Edits to a helical minibinder against a DUF4198 domain

The site on this DUF4198 domain-containing protein from a Hyphomicrobiales bacterium posed a problem of mixed chemistry. Hydrophobic strand residues and aromatic rings lay among exposed backbone groups and charges of both signs, so a binder had to cover nonpolar surface while satisfying its polar surroundings. All structures and binding effects described here were computed, and none was measured.

Target sequence: MFMQRIWLAALVGAFGAIPAYAHHSHEIFDNENVLTLSGTVSSFGWRYPHGELNLLVPENGGQSVAWMLEMGPPNQLERYGWTNHALRAGEEISVVIYPKRDGTHEGAVLAVEFPSGVLMVDEEYWDYVDRHRVRR

The starting binder had 83 residues and met the site with two helices: MTIEEEKEKVRRSIEFVRPMFEESLEKIKKGGLSEEKKEEILRFFKNWEAILKKWKKQGLLDEDQKEFLEKIKKEKEEFEKSL

Here is the predicted structure of the unmutated complex.
């Protein structure tokens, strides 16, 4: 098992109660549940007020479902090594998200794993890690 | 955001990427990567080179982090030549 896959699997591990720290998206996005999606990038929007990742996710029956995934704004994404060329339409990726509470095919991106095993993350990833960090 | 807070986010991001960078180098040495995975790794190196150059211009890198930038530049160039 590659180290990056172990890293991604650790994100989905079970955790205890999450502090009541309010993230500005937590009323819309379920920050107590992470979901991993695998699919094909249809577009990557590098814009304000937030970035956008549109992902086509295969489902049983051979049809794909379009997911609209929110990312941070460009200045936030740059702090984590993103550029407007980081994702291209047609790429196969795995994405860890906080799903939208209303059950629509929408979410907030924590992390993207590329087929090479490279992992790229957004602010929500560090929010998740920090809330589940072992006290020292 | 203060300059010190920005430096801490930069530090955290660089420490996050270091092991993935080393792992990518090992995959290149091992060989057997598909053309798609090679192109993806190259884009990963180019992305981080661009961001680290920007942080250097902004005065956000310490000396060790500037050395990391130079290492990524070198390895990116060597990888490009091997393609």
């Amino acid at each position: 098992m590659f180290m990056q896959r172990i890293w991604l699997a650790a994100l989905v591990g079970a955790f205890g109660a999450i502090p009541a720290y309010a993230h500005h998206s937590h009323e819309i996005f379920d920050n107590e549940n992470v979901l991993t999606l695998s699919g094909t990038v249809s577009s990557f929007g590098w814009r304000y007020p937030h970035g956008e990742l549109n992902l086509l996710v295969p489902e049983n029956g051979g049809q794909s479902v379009a997911w609209m995934l929110e990312m941070g704004p460009p200045n936030q994404l740059e702090r984590y090594g993103w550029t407007n060329h980081a994702l291209r339409a047609g790429e196969e990726i795995s994405v860890v998200i906080y799903p939208k509470r209303d059950g629509t095919h929408e979410g907030a991106v924590l992390a993207v794993e590329f087929p090479s095993g490279v992992l790229m993350v957004d602010e929500e990833y560090w929010d998740y890690v920090d809330r589940h960090r072992v006290r020292r | 955001m203060t300059i010190e807070e920005e430096k801490e986010k930069v530090r955290r991001s660089i420490e996050f990427v270091r092991p993935m960078f080393e792992e990518s180098l090992e995959k290149i040495k091992k060989g057997g990567l598909s053309e798609e995975k090679k192109e993806e790794i190259l884009r990963f190196f180019k992305n981080w080179e661009a961001i680290l150059k920007k942080w250097k211009k902004q005065g956000l890198l310490d000396e060790d982090q500037k050395e990391f930038l130079e290492k990524i530049k070198k390895e990116k160039e060597e990888f490009e030549k091997s393609l």

Each mutant was made from the best design so far, called the incumbent, and compared with it.

Carrying phenylalanine 16 to glutamine and phenylalanine 44 to leucine, the binder formed a far weaker predicted interaction than the starting design. Phe16, in the first helix, had rested against the target's Leu119, Val121, Tyr125 and Trp126, while Phe44, in the second, had covered its Val118. The mutant could not be placed reliably. Removing both rings probably cost nonpolar contact, although their shares could not be separated.

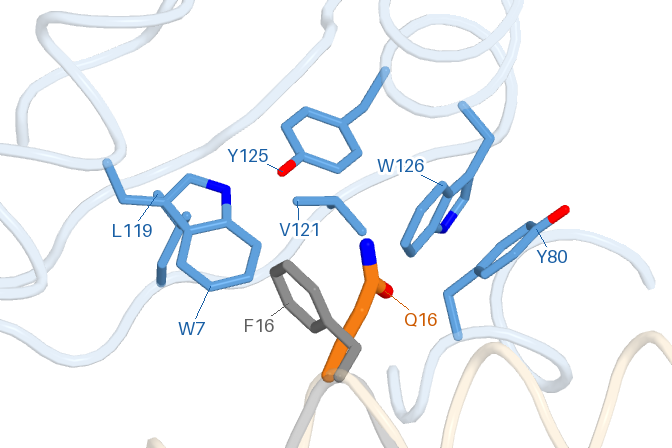
Phenylalanine 16 to glutamine, overlaid on the earlier pose near target Leu119, Val121, Tyr125 and Trp126, with the old side chain gray, the new one orange and the target blue. In every panel, a dashed line is a polar contact in that particular model; the discussion ignores those that don't recur across predictions.

Predicted binding strength for the valine 10 to isoleucine mutant seemed higher, and it became the incumbent. Neither side chain at this first-helix position kept in contact with the target, so the contacts did not explain the gain. Isoleucine may have filled the binder's own interior better.

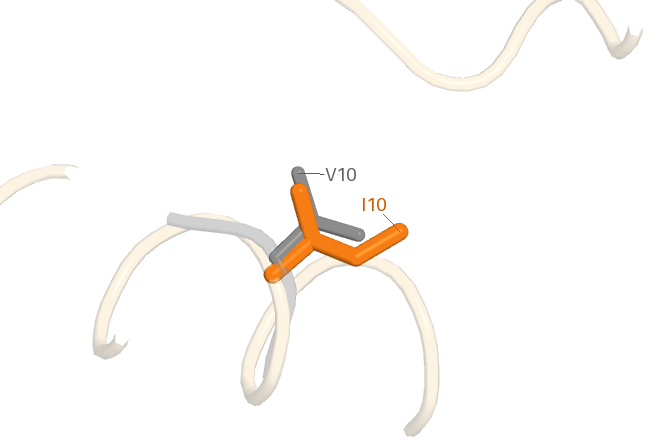
Valine 10 to isoleucine, with no target residue near enough to draw.

Together, glutamate 23 to lysine, lysine 37 to glutamine and asparagine 47 to serine stabilized the modelled complex, and all three were carried forward. Position 23 had no lasting target contact before or after. In the second helix, Gln37 stayed against the target's loop residues Pro115 and Ser116 and added a hydrogen bond to the Pro115 backbone. Ser47 bonded to the backbone of target Gly81, whereas Asn47 had bonded to Thr83. The binder's Phe16 also reached target Tyr80, while its Ile51 left Gly81 and Thr83. The backbone bonds plausibly helped, but no single edit could be credited.

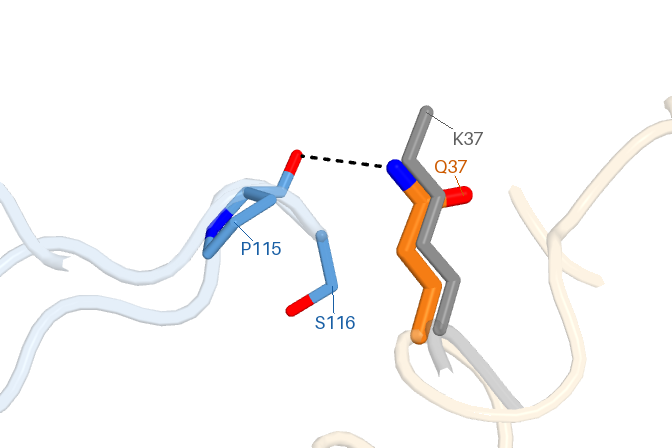
Lysine 37 to glutamine beside target Pro115 and Ser116.

Swapping lysine 54 to asparagine left the binder with far weaker predicted binding. Lys54, in the second helix, had formed a salt bridge with the target's Glu78, and the mutant had no dependable pose. A short, neutral amide presumably lacked the reach and charge to replace that pairing.

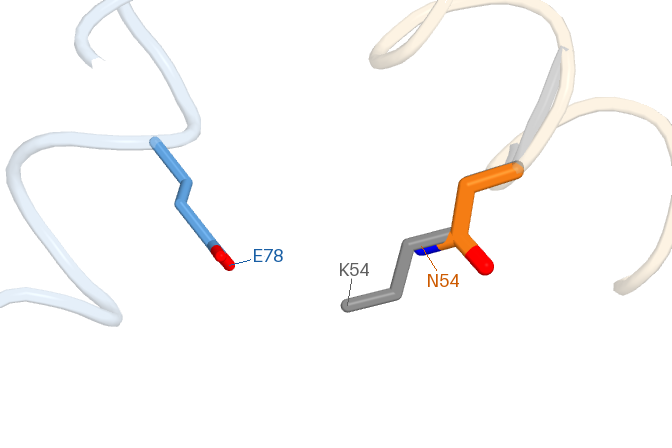
Lysine 54 to asparagine, overlaid on the earlier pose near target Glu78.

With tryptophan 55 to aspartate, the computed interaction was much weaker than the incumbent's. The neighbouring Trp55 had lain against the target's Arg79, and without it no trustworthy complex emerged. Although aspartate can pair with arginine, the result suggested that a broad aromatic face suited this arginine better than a short acid.

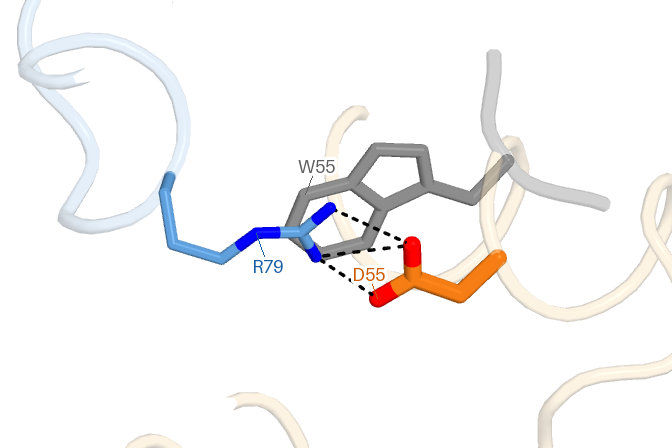
Tryptophan 55 to aspartate beside target Arg79.

For the mutant combining phenylalanine 16 to isoleucine, lysine 27 to leucine and tryptophan 48 to phenylalanine, predicted binding was far lower. Phe16 had occupied the target's hydrophobic patch, Lys27 in the first helix had bonded to the backbone of target Ser116, and Trp48 in the second had covered target Tyr80 and Gly81. The new pose was too uncertain to interpret. All three replacements were nonpolar, so hydrophobicity alone appeared insufficient.

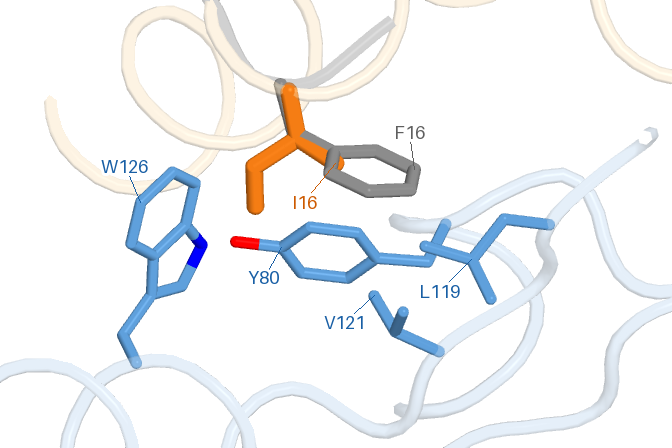
Phenylalanine 16 to isoleucine, overlaid on the earlier pose near target Tyr80, Leu119, Val121 and Trp126.

The edits glutamate 6 to alanine, glutamine 37 to asparagine and phenylalanine 44 to tyrosine greatly destabilized the predicted complex. Glu6, in the first helix, had made no persistent target contact. A shorter amide at 37 may have missed the target's Pro115 backbone, or the added hydroxyl at 44 may have sat poorly near its Val118. With no reliable pose, the cause remained open.

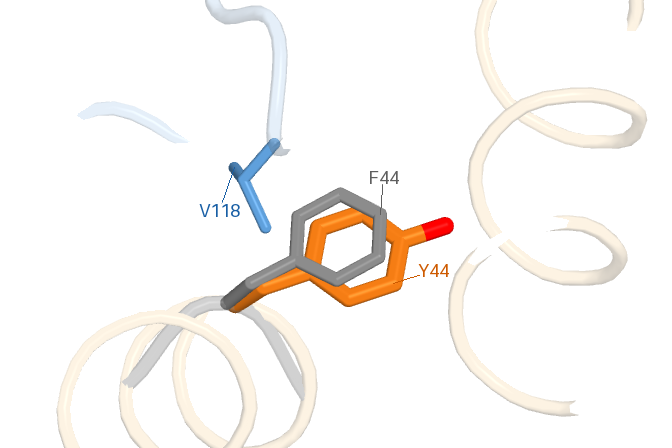
Phenylalanine 44 to tyrosine, overlaid on the earlier pose near target Val118.

Changing lysine 9 to tryptophan and serine 47 to histidine produced a much weaker binder in the prediction. Lys9, in the first helix, had paired with the target's Glu123 despite lying near its positive Arg79. The pose moved, and Trp9 instead met target Phe15, Ile18 and Trp126. His47 exchanged the bond to target Gly81 for backbone bonds to Tyr80 and Val121, and the binder's Ser13 lost its bond to the Arg79 backbone. The bulkier residues apparently made new contacts at the expense of a better arrangement.

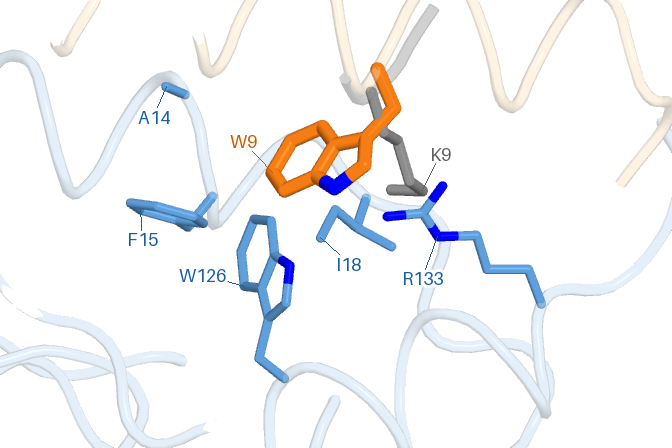
Lysine 9 to tryptophan, with the old binder overlaid on the new pose, near target Phe15, Ile18 and Trp126.

Carrying arginine 12 to lysine and methionine 20 to glutamine, the binder formed a stronger predicted interaction, and this mutant became the incumbent. Both edits lay in the first helix. Arg12 had leaned on the target's Trp126, whereas Lys12 only grazed Trp126 and Tyr80. Gln20 retained methionine's contact with target Leu119 but not with Val118. These lighter contacts did not account for the improvement.

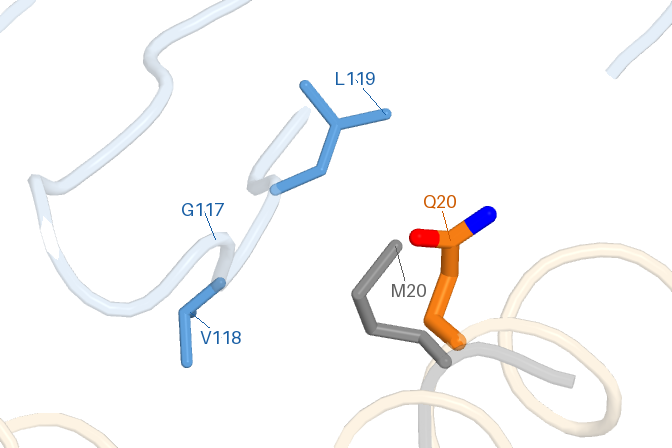
Methionine 20 to glutamine beside target Gly117, Val118 and Leu119.

Modelled binding strength for phenylalanine 16 to lysine seemed lower than for the incumbent. Of the target's Tyr80, Leu119, Val121 and Trp126, the lysine touched only Trp126, and the binder's Ser47 lost its bond to target Gly81. This single edit suggested that a flexible, charged chain could not cover the patch as the ring had, consistent with the earlier mutants at 16.

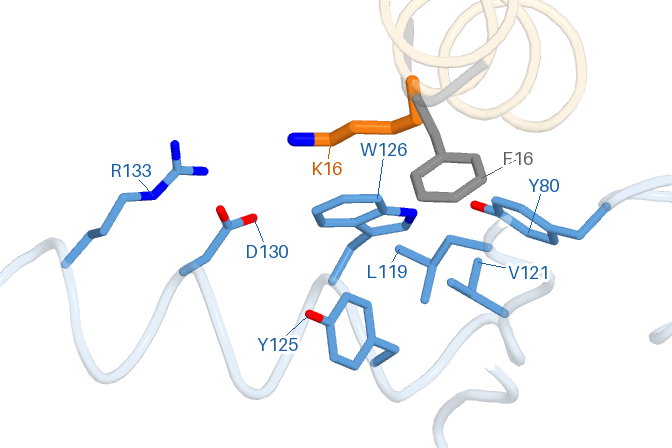
Phenylalanine 16 to lysine near target Tyr80, Leu119, Val121 and Trp126.

Glutamine 37 to histidine sharply destabilized the computed complex. Histidine still touched the target's Pro115 and Ser116 but lost the backbone hydrogen bond. The binder's Ser13 and Phe16 also came away from target Tyr80, though its Gln20 gained a bond to the Leu119 backbone. Since the original lysine had also lacked the Pro115 bond, the rigid ring may additionally have disturbed the fit.

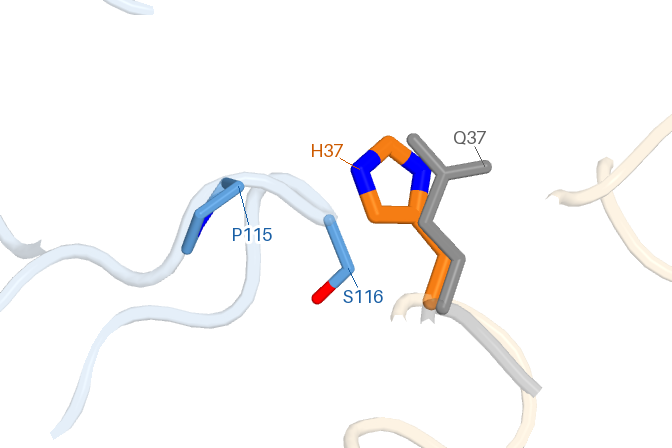
Glutamine 37 to histidine, with the old binder overlaid on the new pose, beside target Pro115 and Ser116.

Swapping phenylalanine 44 to glutamine left a binder expected to hold the target more weakly. Gln44 still touched the target's Val118, but one helical turn away the binder's Trp48 lost contact with target Tyr80 and Gly81. The phenyl ring probably suited the valine better and may also have positioned the tryptophan.

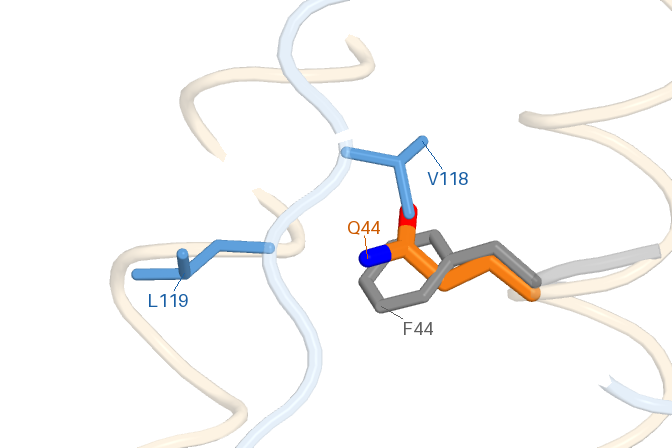
Phenylalanine 44 to glutamine beside target Val118 and Leu119.

With glutamate 40 to aspartate, the predicted interaction fell below the incumbent's. This second-helix residue kept its contact with the target's Phe114 and its hydrogen bonds to Ser116, but the shorter acid now lay near target Glu91. Repulsion between them was a likely cost, and the binder's Lys27 also slipped off Ser116.

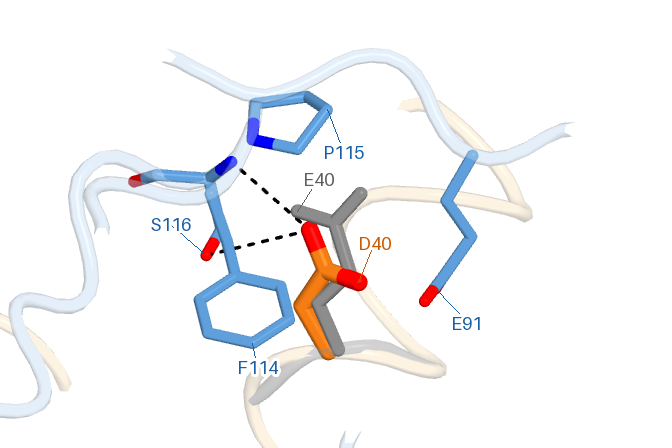
Glutamate 40 to aspartate among target Glu91, Phe114, Pro115 and Ser116.

Predicted binding for glutamate 15 to tyrosine appeared far lower. Glu15, in the first helix, had rested on the target's Trp126, whereas the tyrosine met its Arg136. The binder's Lys9 lost its salt bridge to target Glu123, and its Phe16 left Leu119. New contacts, including a salt bridge from binder Lys27 to target Glu113, apparently did not compensate.

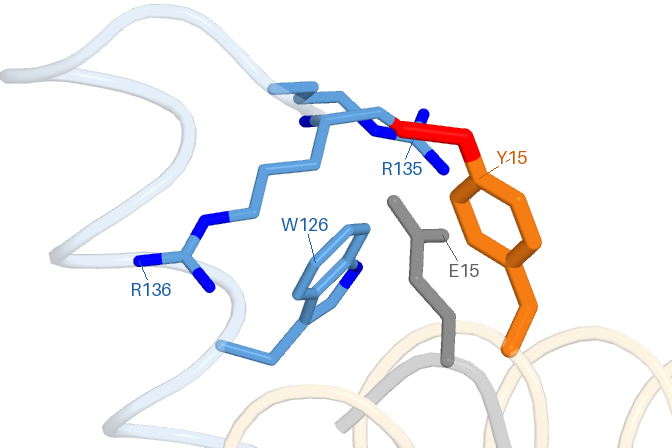
Glutamate 15 to tyrosine near target Trp126, Arg135 and Arg136.

Combining glutamate 40 to aspartate with tryptophan 48 to phenylalanine destabilized the modelled complex. Asp40 again approached the target's Glu91, and now bonded to Ser116 only through its backbone. The smaller Phe48 reached target Tyr80 but not Gly81, and the binder's Glu39 lost its salt bridge with target Arg88. Because aspartate alone had already been unfavourable, the effect of Phe48 was unresolved.

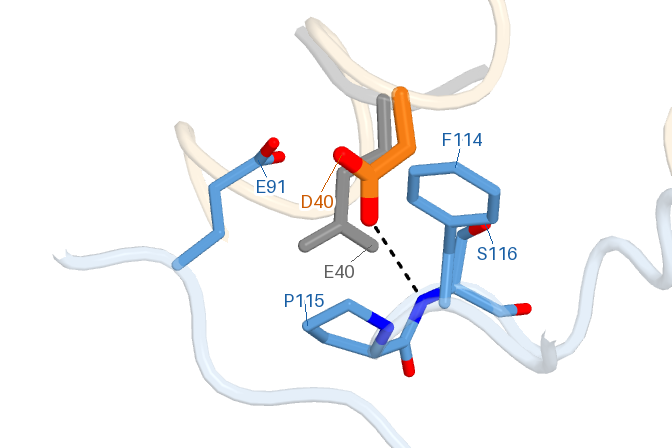
Glutamate 40 to aspartate, in the double mutant, near target Glu91, Phe114 and Ser116.

Replacing glutamate 15 with phenylalanine gave a much weaker predicted binder. The ring met the target's Arg135 instead of Trp126, and the pose shifted. As with tyrosine, binder Lys9 parted from target Glu123 and binder Phe16 from Leu119. Both rings may have drawn the helix toward the target's terminal arginines.

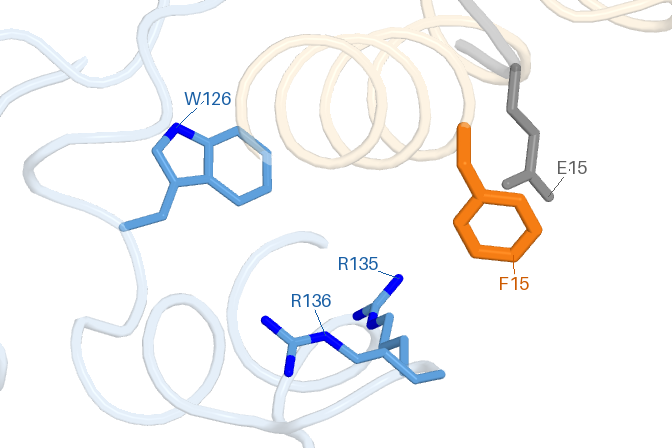
Glutamate 15 to phenylalanine near target Trp126, Arg135 and Arg136.

The best design overall carried Ile10, Lys12, Gln20, Lys23, Gln37 and Ser47. It had a confidently modelled interface and far better predicted binding than the start.

Final sequence: MTIEEEKEKIRKSIEFVRPQFEKSLEKIKKGGLSEEQKEEILRFFKSWEAILKKWKKQGLLDEDQKEFLEKIKKEKEEFEKSL

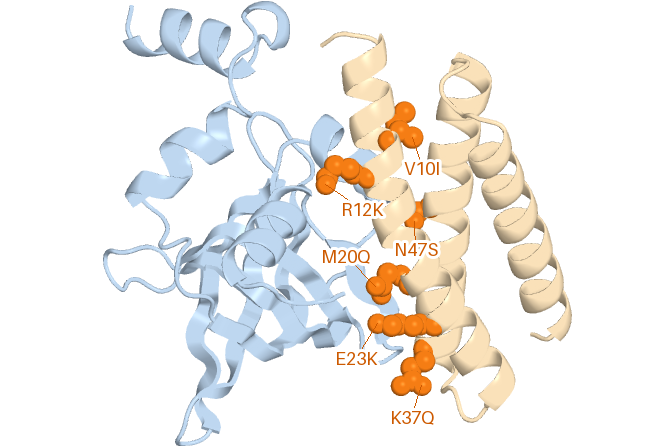
The final complex, with the target pale blue, the binder pale orange and side chains differing from the start as orange spheres.

The predictions favoured a binder with phenylalanine at 16 over the target's Tyr80, Leu119, Val121 and Trp126, phenylalanine at 44 on its Val118, and tryptophan at 55 against its Arg79. They also favoured Lys54 opposite target Glu78, and Gln37 and the full-length Glu40 hydrogen bonding to the target's Pro115–Ser116 loop. The binder's Lys9, Ser47 and Trp48 belonged to the preferred interface but were never edited alone. The calculations argued against polar replacements for the interface rings, histidine at 37, a shortened acid at 40 and aromatic residues at 15.